# Nanobody design against a FeoA family protein

The target was a FeoA family protein from Coriobacteriia.

Target sequence: MSKLSDAATGDVAVISGVEGDARFVGRVTSIGLTVGCEVQVLQNVRKRPVLVYGRDSVIAVDAEDCARIDVQVRS

Starting nanobody, numbered sequentially along the chain: QLQLVESGGGLVQAGGSLRLSCTASGSTYWMGWFRQGPGKEREFVASIYVEDGSTYYVDSVKGRFTISRDNAKNTLYLQMNSLKSEDTAVYYCAAAADLRDFAIDHWGKGTRVTVSS

This is the structural model for those sequences.
Amino acid sequence: MSKLSDAATGDVAVISGVEGDARFVGRVTSIGLTVGCEVQVLQNVRKRPVLVYGRDSVIAVDAEDCARIDVQVRS
Amino acid sequence: QLQLVESGGGLVQAGGSLRLSCTASGSTYWMGWFRQGPGKEREFVASIYVEDGSTYYVDSVKGRFTISRDNAKNTLYLQMNSLKSEDTAVYYCAAAADLRDFAIDHWGKGTRVTVSS
């Protein structure tokens, strides 16, 4: 099991879980980062938010939040 | 309400060059180019982080396309060299103005690039 924080720039990943309190889970869900959602990692570089493209939107997720989002990276 | 206006598209022969521009009406944190070819989904092309100018390119354009930004003009550029027919698409400018929200959804209307053989 990987975290979104572990996905590399250019990876395509599928959301497999969101860990956190109800407020966090609700926010991530409301923007469309739900289990089964496919995202492309546009940029994951040290000391910056991870940028993903999914559901026709660019979404920025800070590093702390990325560590709470489970993904399966497609190979 | 950030507005993005693209320009510079057109018809060009394979092997030729075009320079796309995108002017932003306000502050941005990240800017990028996407494109959508006929019958295809929109795909990422290149991006730039405004603070330090670091860039990323999809492999298919590396060495041919250069993304840059003029901070004084709030303008993003995409220099496209050695164009191929597969580069034919509507090119969209995208921007992130604020990273407090998870969704960053500021898009231009697009500019059409046609590469003929």
């Amino acid at each position: 099991m990987s975290k979104l924080s572990d996905a590399a720039t250019g990876d395509v990943a599928v959301i497999s879980g969101v860990e956190g309190d109800a407020r966090f889970v609700g926010r991530v869900t409301s923007i469309g980062l739900t289990v089964g959602c496919e995202v492309q990692v546009l940029q994951n570089v040290r000391k910056r938010p991870v940028l993903v493209y999914g559901r026709d939107s660019v979404i920025a997720v800070d590093a702390e939040d990325c560590a709470r989002i489970d993904v399966q990276v497609r190979s | 309400q950030l507005q993005l206006v693209e320009s510079g598209g057109g018809l060009v022969q394979a092997g030729g060059s075009l320079r796309l521009s995108c002017t932003a009406s306000g502050s941005t944190y990240w800017m990028g180019w996407f494109r959508q070819g006929p019958g295809k989904e929109r795909e990422f092309v290149a991006s730039i982080y405004v603070e330090d100018g670091s860039t990323y390119y999809v492999d298919s354009v590396k060495g041919r396309f250069t993304i840059s930004r003029d901070n004084a003009k709030n303008t993003l550029y995409l220099q496209m060299n050695s164009l191929k027919s597969e580069d034919t698409a509507v090119y969209y400018c995208a921007a992130a103005a604020d990273l407090r929200d998870f969704a960053i959804d500021h898009w231009g209307k697009g500019t059409r690039v046609t590469v003929s053989s």

All structures and binding effects were computed rather than measured, and they could be mistaken.

1. Under Y49K, predicted binding was worse than for the reference (the best design so far, here the starting nanobody). Binder Y49, in CDR2, had rested against target R48, and the variant could not be placed reliably. Exchanging an aromatic ring for a positive charge beside an arginine was probably unfavorable.

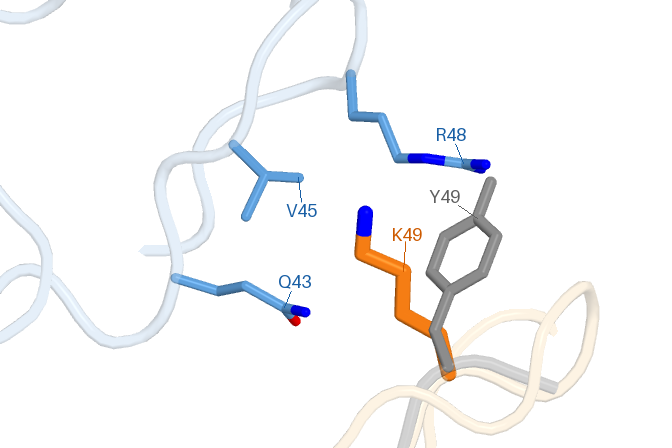
Y49K near target Q43, V45 and R48, with the old side chain gray, the new one orange and target residues blue. In every panel, a dashed line is a polar contact in that particular model; some don't hold up in repeat predictions, and the text doesn't count them.

2. Consider F102Y, which left predicted binding about the same. In CDR3, F102 had touched target R27, V28 and I31 and shared a backbone hydrogen bond with target A60. Tyrosine kept most of this, traded target V28 for V61 and hydrogen-bonded to target D65, while binder I104 stopped packing against target A60. Gains and losses may have cancelled, and the reference stayed.

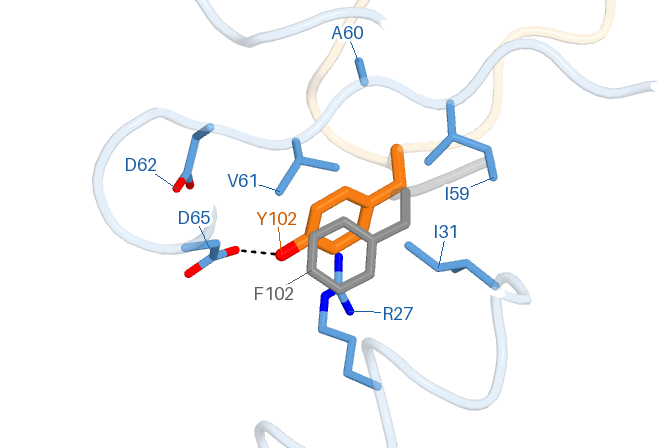
F102Y among target R27, I31, A60, V61 and D65.

3. Next came F102L+D105T. It made no clear difference to modelled binding and was not kept. Leucine preserved the phenylalanine's contacts except target V28. Binder D105 had only grazed target D56 to V58, whereas threonine lay against V58 and hydrogen-bonded to its backbone. Binder I104 again lost its packing with target A60, possibly offsetting that gain.

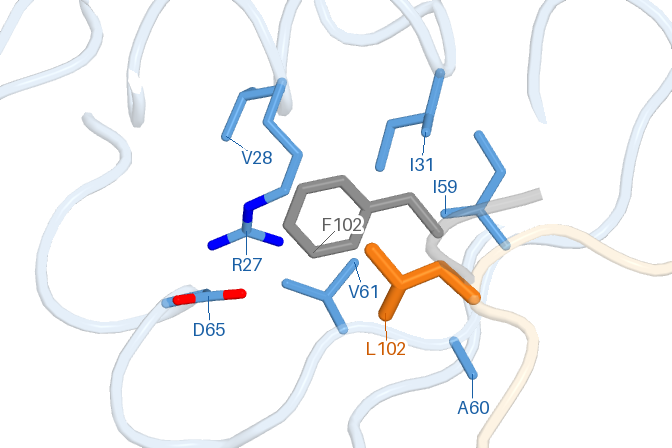
F102L beside target R27, V28, I31 and A60.

4. The binder carrying D105H roughly matched the reference in predicted binding and was set aside. Histidine merely brushed target V58 and I59, so one marginal contact replaced another. Packing of binder L99 with target P49 and of binder I104 with target A60 disappeared at no evident cost.

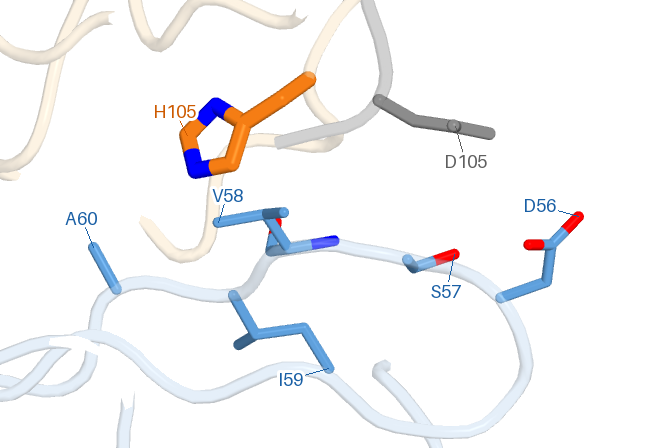
D105H alongside target D56 through A60.

5. Under W30I, computed binding was worse, and the tryptophan was retained. This CDR1 residue had covered target L42, L51 and V58 and hydrogen-bonded to target Q43. The variant gave no trustworthy complex, but isoleucine was plausibly too small to span those hydrophobic strand residues, and its side chain offered no hydrogen bond.

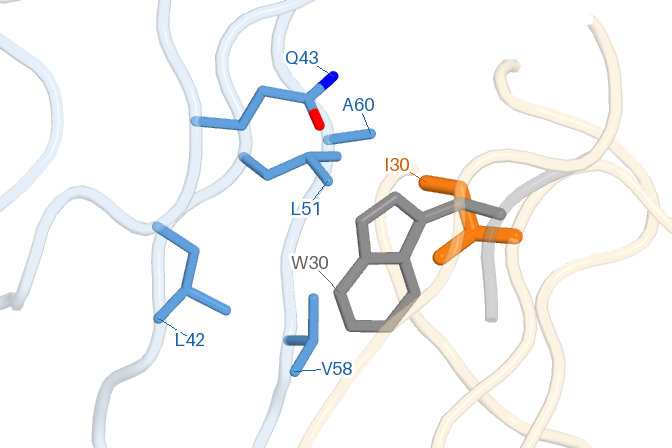
W30I facing target L42, Q43, L51 and V58.

6. Consider W30R+Y56L, which weakened predicted binding and was dropped. It put a charge where W30 had met the hydrophobic patch and removed the binder ring that had leaned on target T9. No dependable binding geometry emerged, and the cost could not be divided between the mutations.

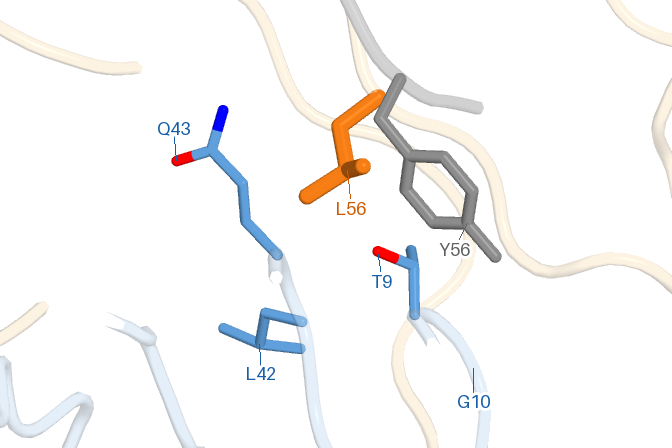
Y56L near target T9, G10, L42 and Q43.

7. The next variant was A103D+D105F. It left expected binding essentially unchanged, so the reference stood. Binder position 103 stayed peripheral, skimming target V58 as alanine and target I31 as aspartate. F105 settled against target S57 and V58 more closely than aspartate had, but the pair brought no net benefit.

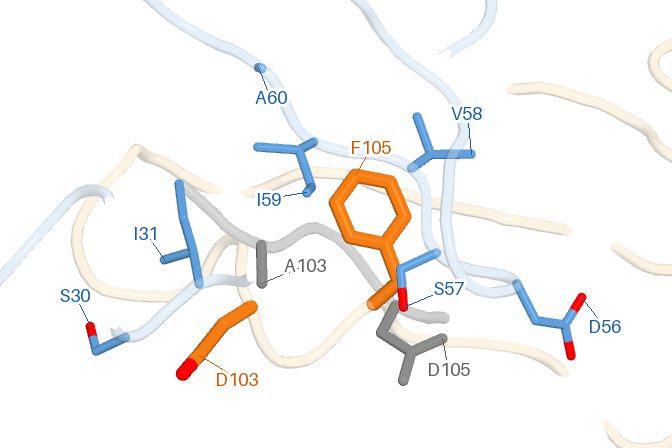
A103D+D105F with target I31, S57 and V58.

8. The binder carrying Y49F+D52E underperformed the reference in predicted binding and was discarded. Both CDR2 residues had engaged target R48, Y49 by packing and D52 through a salt bridge. Although the mutations were conservative, the variant's placement was uncertain. The missing hydroxyl, the longer acid or both may have disturbed the fit at this target loop.

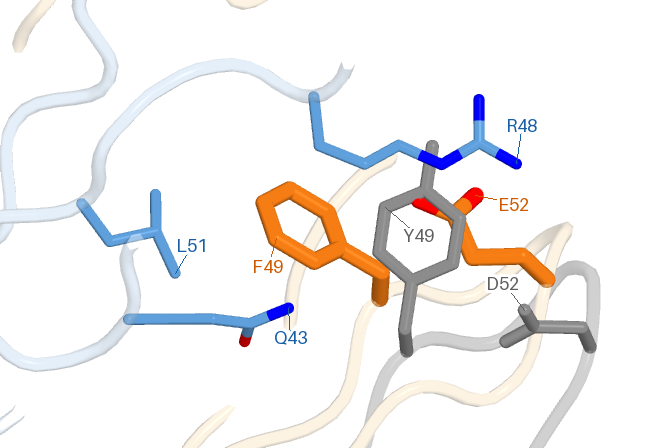
Y49F+D52E around target Q43, R48 and L51.

9. Under F102G+I104R, predicted binding was far better, and this variant became the reference. Glycine gave up the packing with target R27, V28 and I31 and the backbone bond to target A60. I104 had bonded to the backbone of target V58 and touched A60, while arginine found no stable partner. In exchange, binder D101 formed a salt bridge with target R27, and binder D105 hydrogen-bonded to the backbone of target V58. CDR3 seemed to have resettled, perhaps helped by glycine's flexibility, though neither mutation was tested alone.

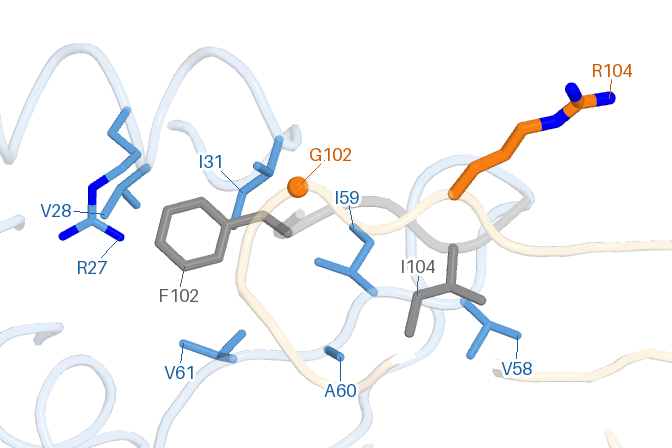
F102G+I104R with target R27, V28, I31, V58 and A60.

10. Consider D101S, which improved modelled binding and was carried into the reference. Despite its salt bridge with target R27, the aspartate had sat close to two target acids, D62 and D65. Serine kept the hydrogen bond to the D62 backbone and added bonds to both acidic side chains, while binder G102 gained a backbone bond with target A60. Replacing repulsion with a small neutral donor apparently outweighed the lost salt bridge.

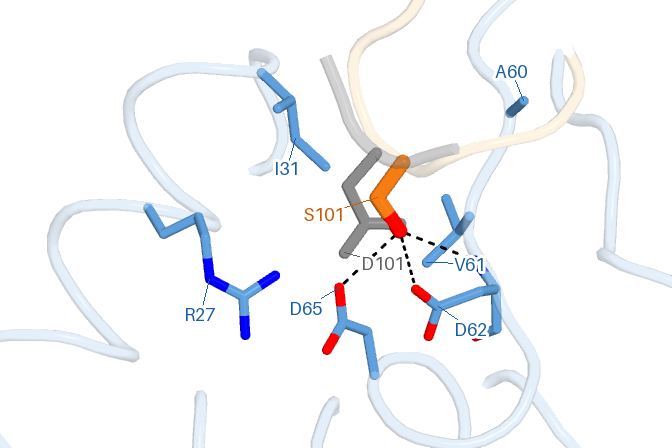
D101S near target R27, A60, D62 and D65.

11. Then came A96I+D105V. It hurt predicted binding and was not adopted. At the base of CDR3, A96 had scarcely reached target L51, whereas isoleucine contacted both L51 and V58. V105 still lay against target S57 and V58, bonding to V58 through its own backbone. New hydrogen bonds joined binder W30 to target Q43 and binder A103 to target A60. However, binder S101 lost its bond to the side chain of target D62, and binder W107 left target Y53, losses that may have mattered more.

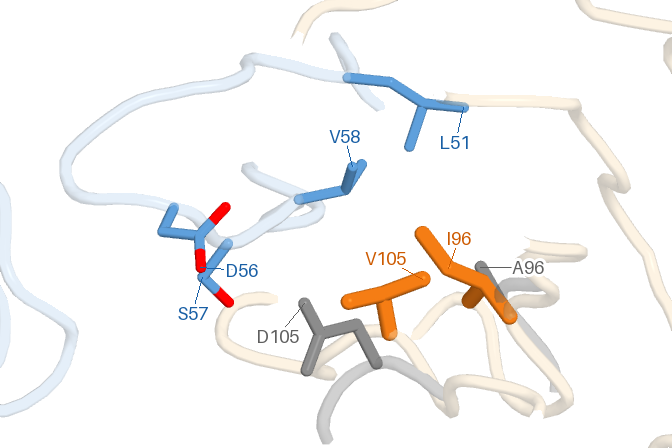
A96I+D105V beside target L51, S57 and V58.

12. The binder carrying W30Y+L99Y fell far below the reference in computed binding and was dropped. Y30 held target L42 and L51 but missed V58, and Y99 in CDR3 held target P49 but missed L51. The salt bridge from binder D52 to target R48 also broke. Thinner coverage of the hydrophobic patch and the lost charge pair probably both contributed.

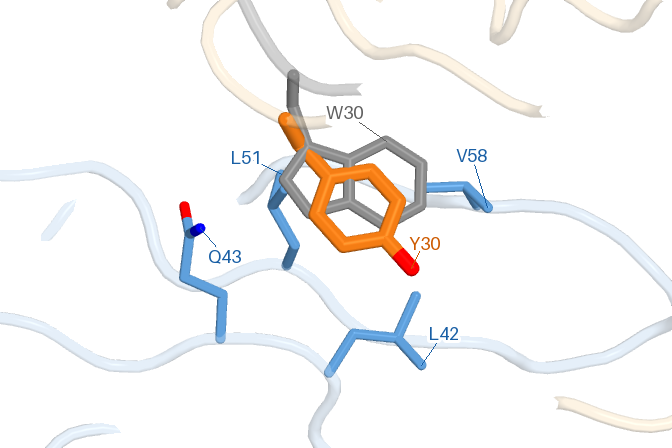
W30Y facing target L42, Q43, L51 and V58.

13. Under L99F+S101N, predicted binding was worse, and the reference stayed. F99 lay against target R48 and P49 instead of P49 and L51. N101 still bonded to target D65 and the D62 backbone, but no longer to the D62 side chain. Target R48 switched from binder D52 to binder E51, and binder W30 lost target V58 while gaining Q43. Either larger side chain could have unsettled the fit.

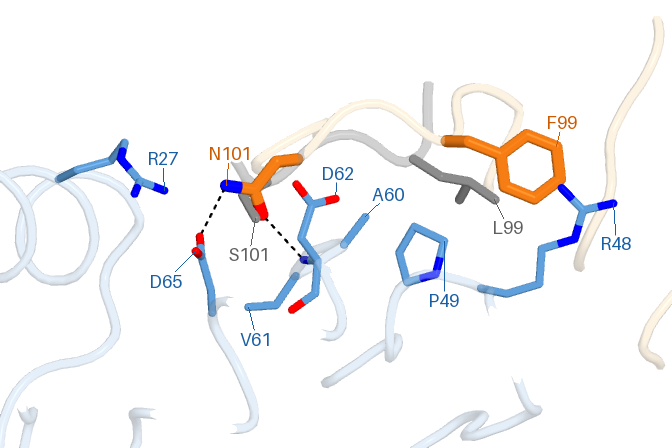
L99F+S101N with target R48, P49, D62 and D65.

14. Consider D105V alone, which worsened expected binding and was not kept. Valine retained target V58 but lost S57, and a backbone-to-backbone bond replaced the aspartate's hydrogen bond to V58. Despite new hydrogen bonds elsewhere, binder W30 came off target V58 and binder W107 off target Y53. This suggested that valine could account for the decline in variant 11, and that this loop arrangement preferred a polar side chain here.

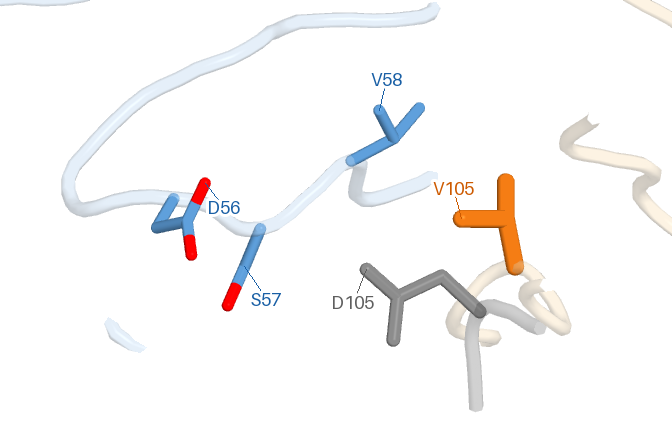
D105V alongside target D56, S57 and V58.

15. Y29E+D105T followed. It left predicted binding about level, and the reference was unchanged. Binder position 29 had no lasting target contact in either form. Threonine, shaped like valine but bearing a hydroxyl, preserved the aspartate's packing and its bond to the backbone of target V58, consistent with that bond being useful. The binder also shifted: its A96 and A97 gained contacts, while its Y49, Y56 and L99 lost target Q43, G10 and P49, respectively.

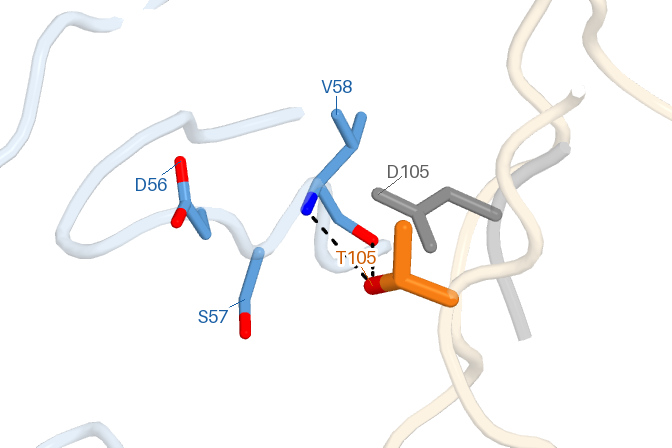
D105T alongside target D56, S57 and V58.

16. The binder carrying G102L trailed the reference by a wide margin in predicted binding, so glycine stayed. Leucine kept the backbone bond with target A60 and added packing against target R27 and I31, but binder S101 lost its bond to the side chain of target D62. These contacts hardly explained so large a drop. Since leucine had been tolerated in variant 3, the resettled loop may have depended on glycine's backbone freedom.

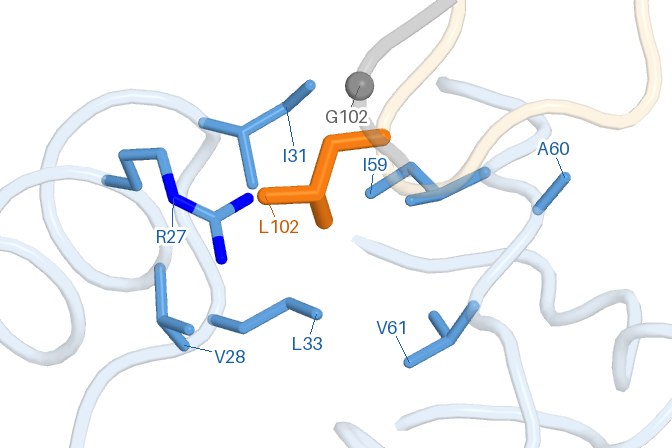
G102L among target R27, V28, I31 and A60.

17. Under A96I+D98E, modelled binding was better, and the variant became the reference. Isoleucine replaced alanine's glancing contact with target L51 by packing against target V58. D98 had only brushed target A60, and glutamate had no consistent partner. The backbone of binder S101 also gained a hydrogen bond to target D62. Fuller hydrophobic coverage was a plausible cause, but an indirect effect of D98E could not be excluded.

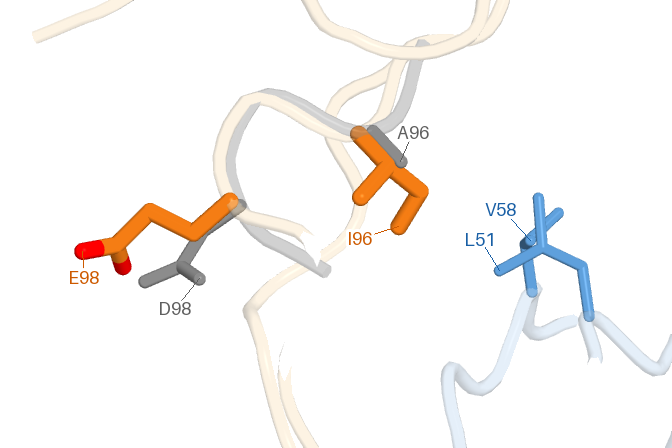
A96I+D98E with target L51 and V58.

The best design was variant 17, which carried A96I+D98E+D101S+F102G+I104R. It was predicted to bind far better than the starting nanobody, with a confidently modelled interface.

Final sequence: QLQLVESGGGLVQAGGSLRLSCTASGSTYWMGWFRQGPGKEREFVASIYVEDGSTYYVDSVKGRFTISRDNAKNTLYLQMNSLKSEDTAVYYCAAIAELRSGARDHWGKGTRVTVSS

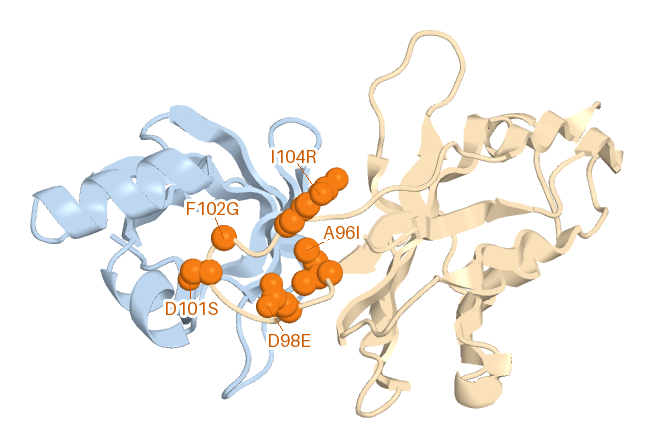
The final complex, with the target pale blue, the binder pale orange and side chains that differ from the start as orange spheres.

The predictions favored a binder that covered the target's strand residues L42, L51, Y53 and V58 with aromatic or hydrophobic side chains, supplied here by W30, F34, F44, I96 and W107. Around that patch, binder Y49 and D52 held target R48, binder L99 met target P49, binder Y56 rested on target T9, G10 and L42, and binder R42 hydrogen-bonded to target Y53 and D56. Binder F34, R42, F44 and W107 were never varied, so only their contacts argued for them.

In CDR3, the predictions favored a small neutral donor at 101 for target D62 and D65, glycine at 102 against the backbone of target A60, and aspartate or threonine at 105 to bond with the backbone of target V58. In that arrangement they disfavored an acid at 101, leucine at 102 and valine at 105. Every variant that replaced binder W30, altered Y49 or D52, or put an aromatic residue at 99 was also predicted to bind less well, although several of those mutations were tested only in pairs.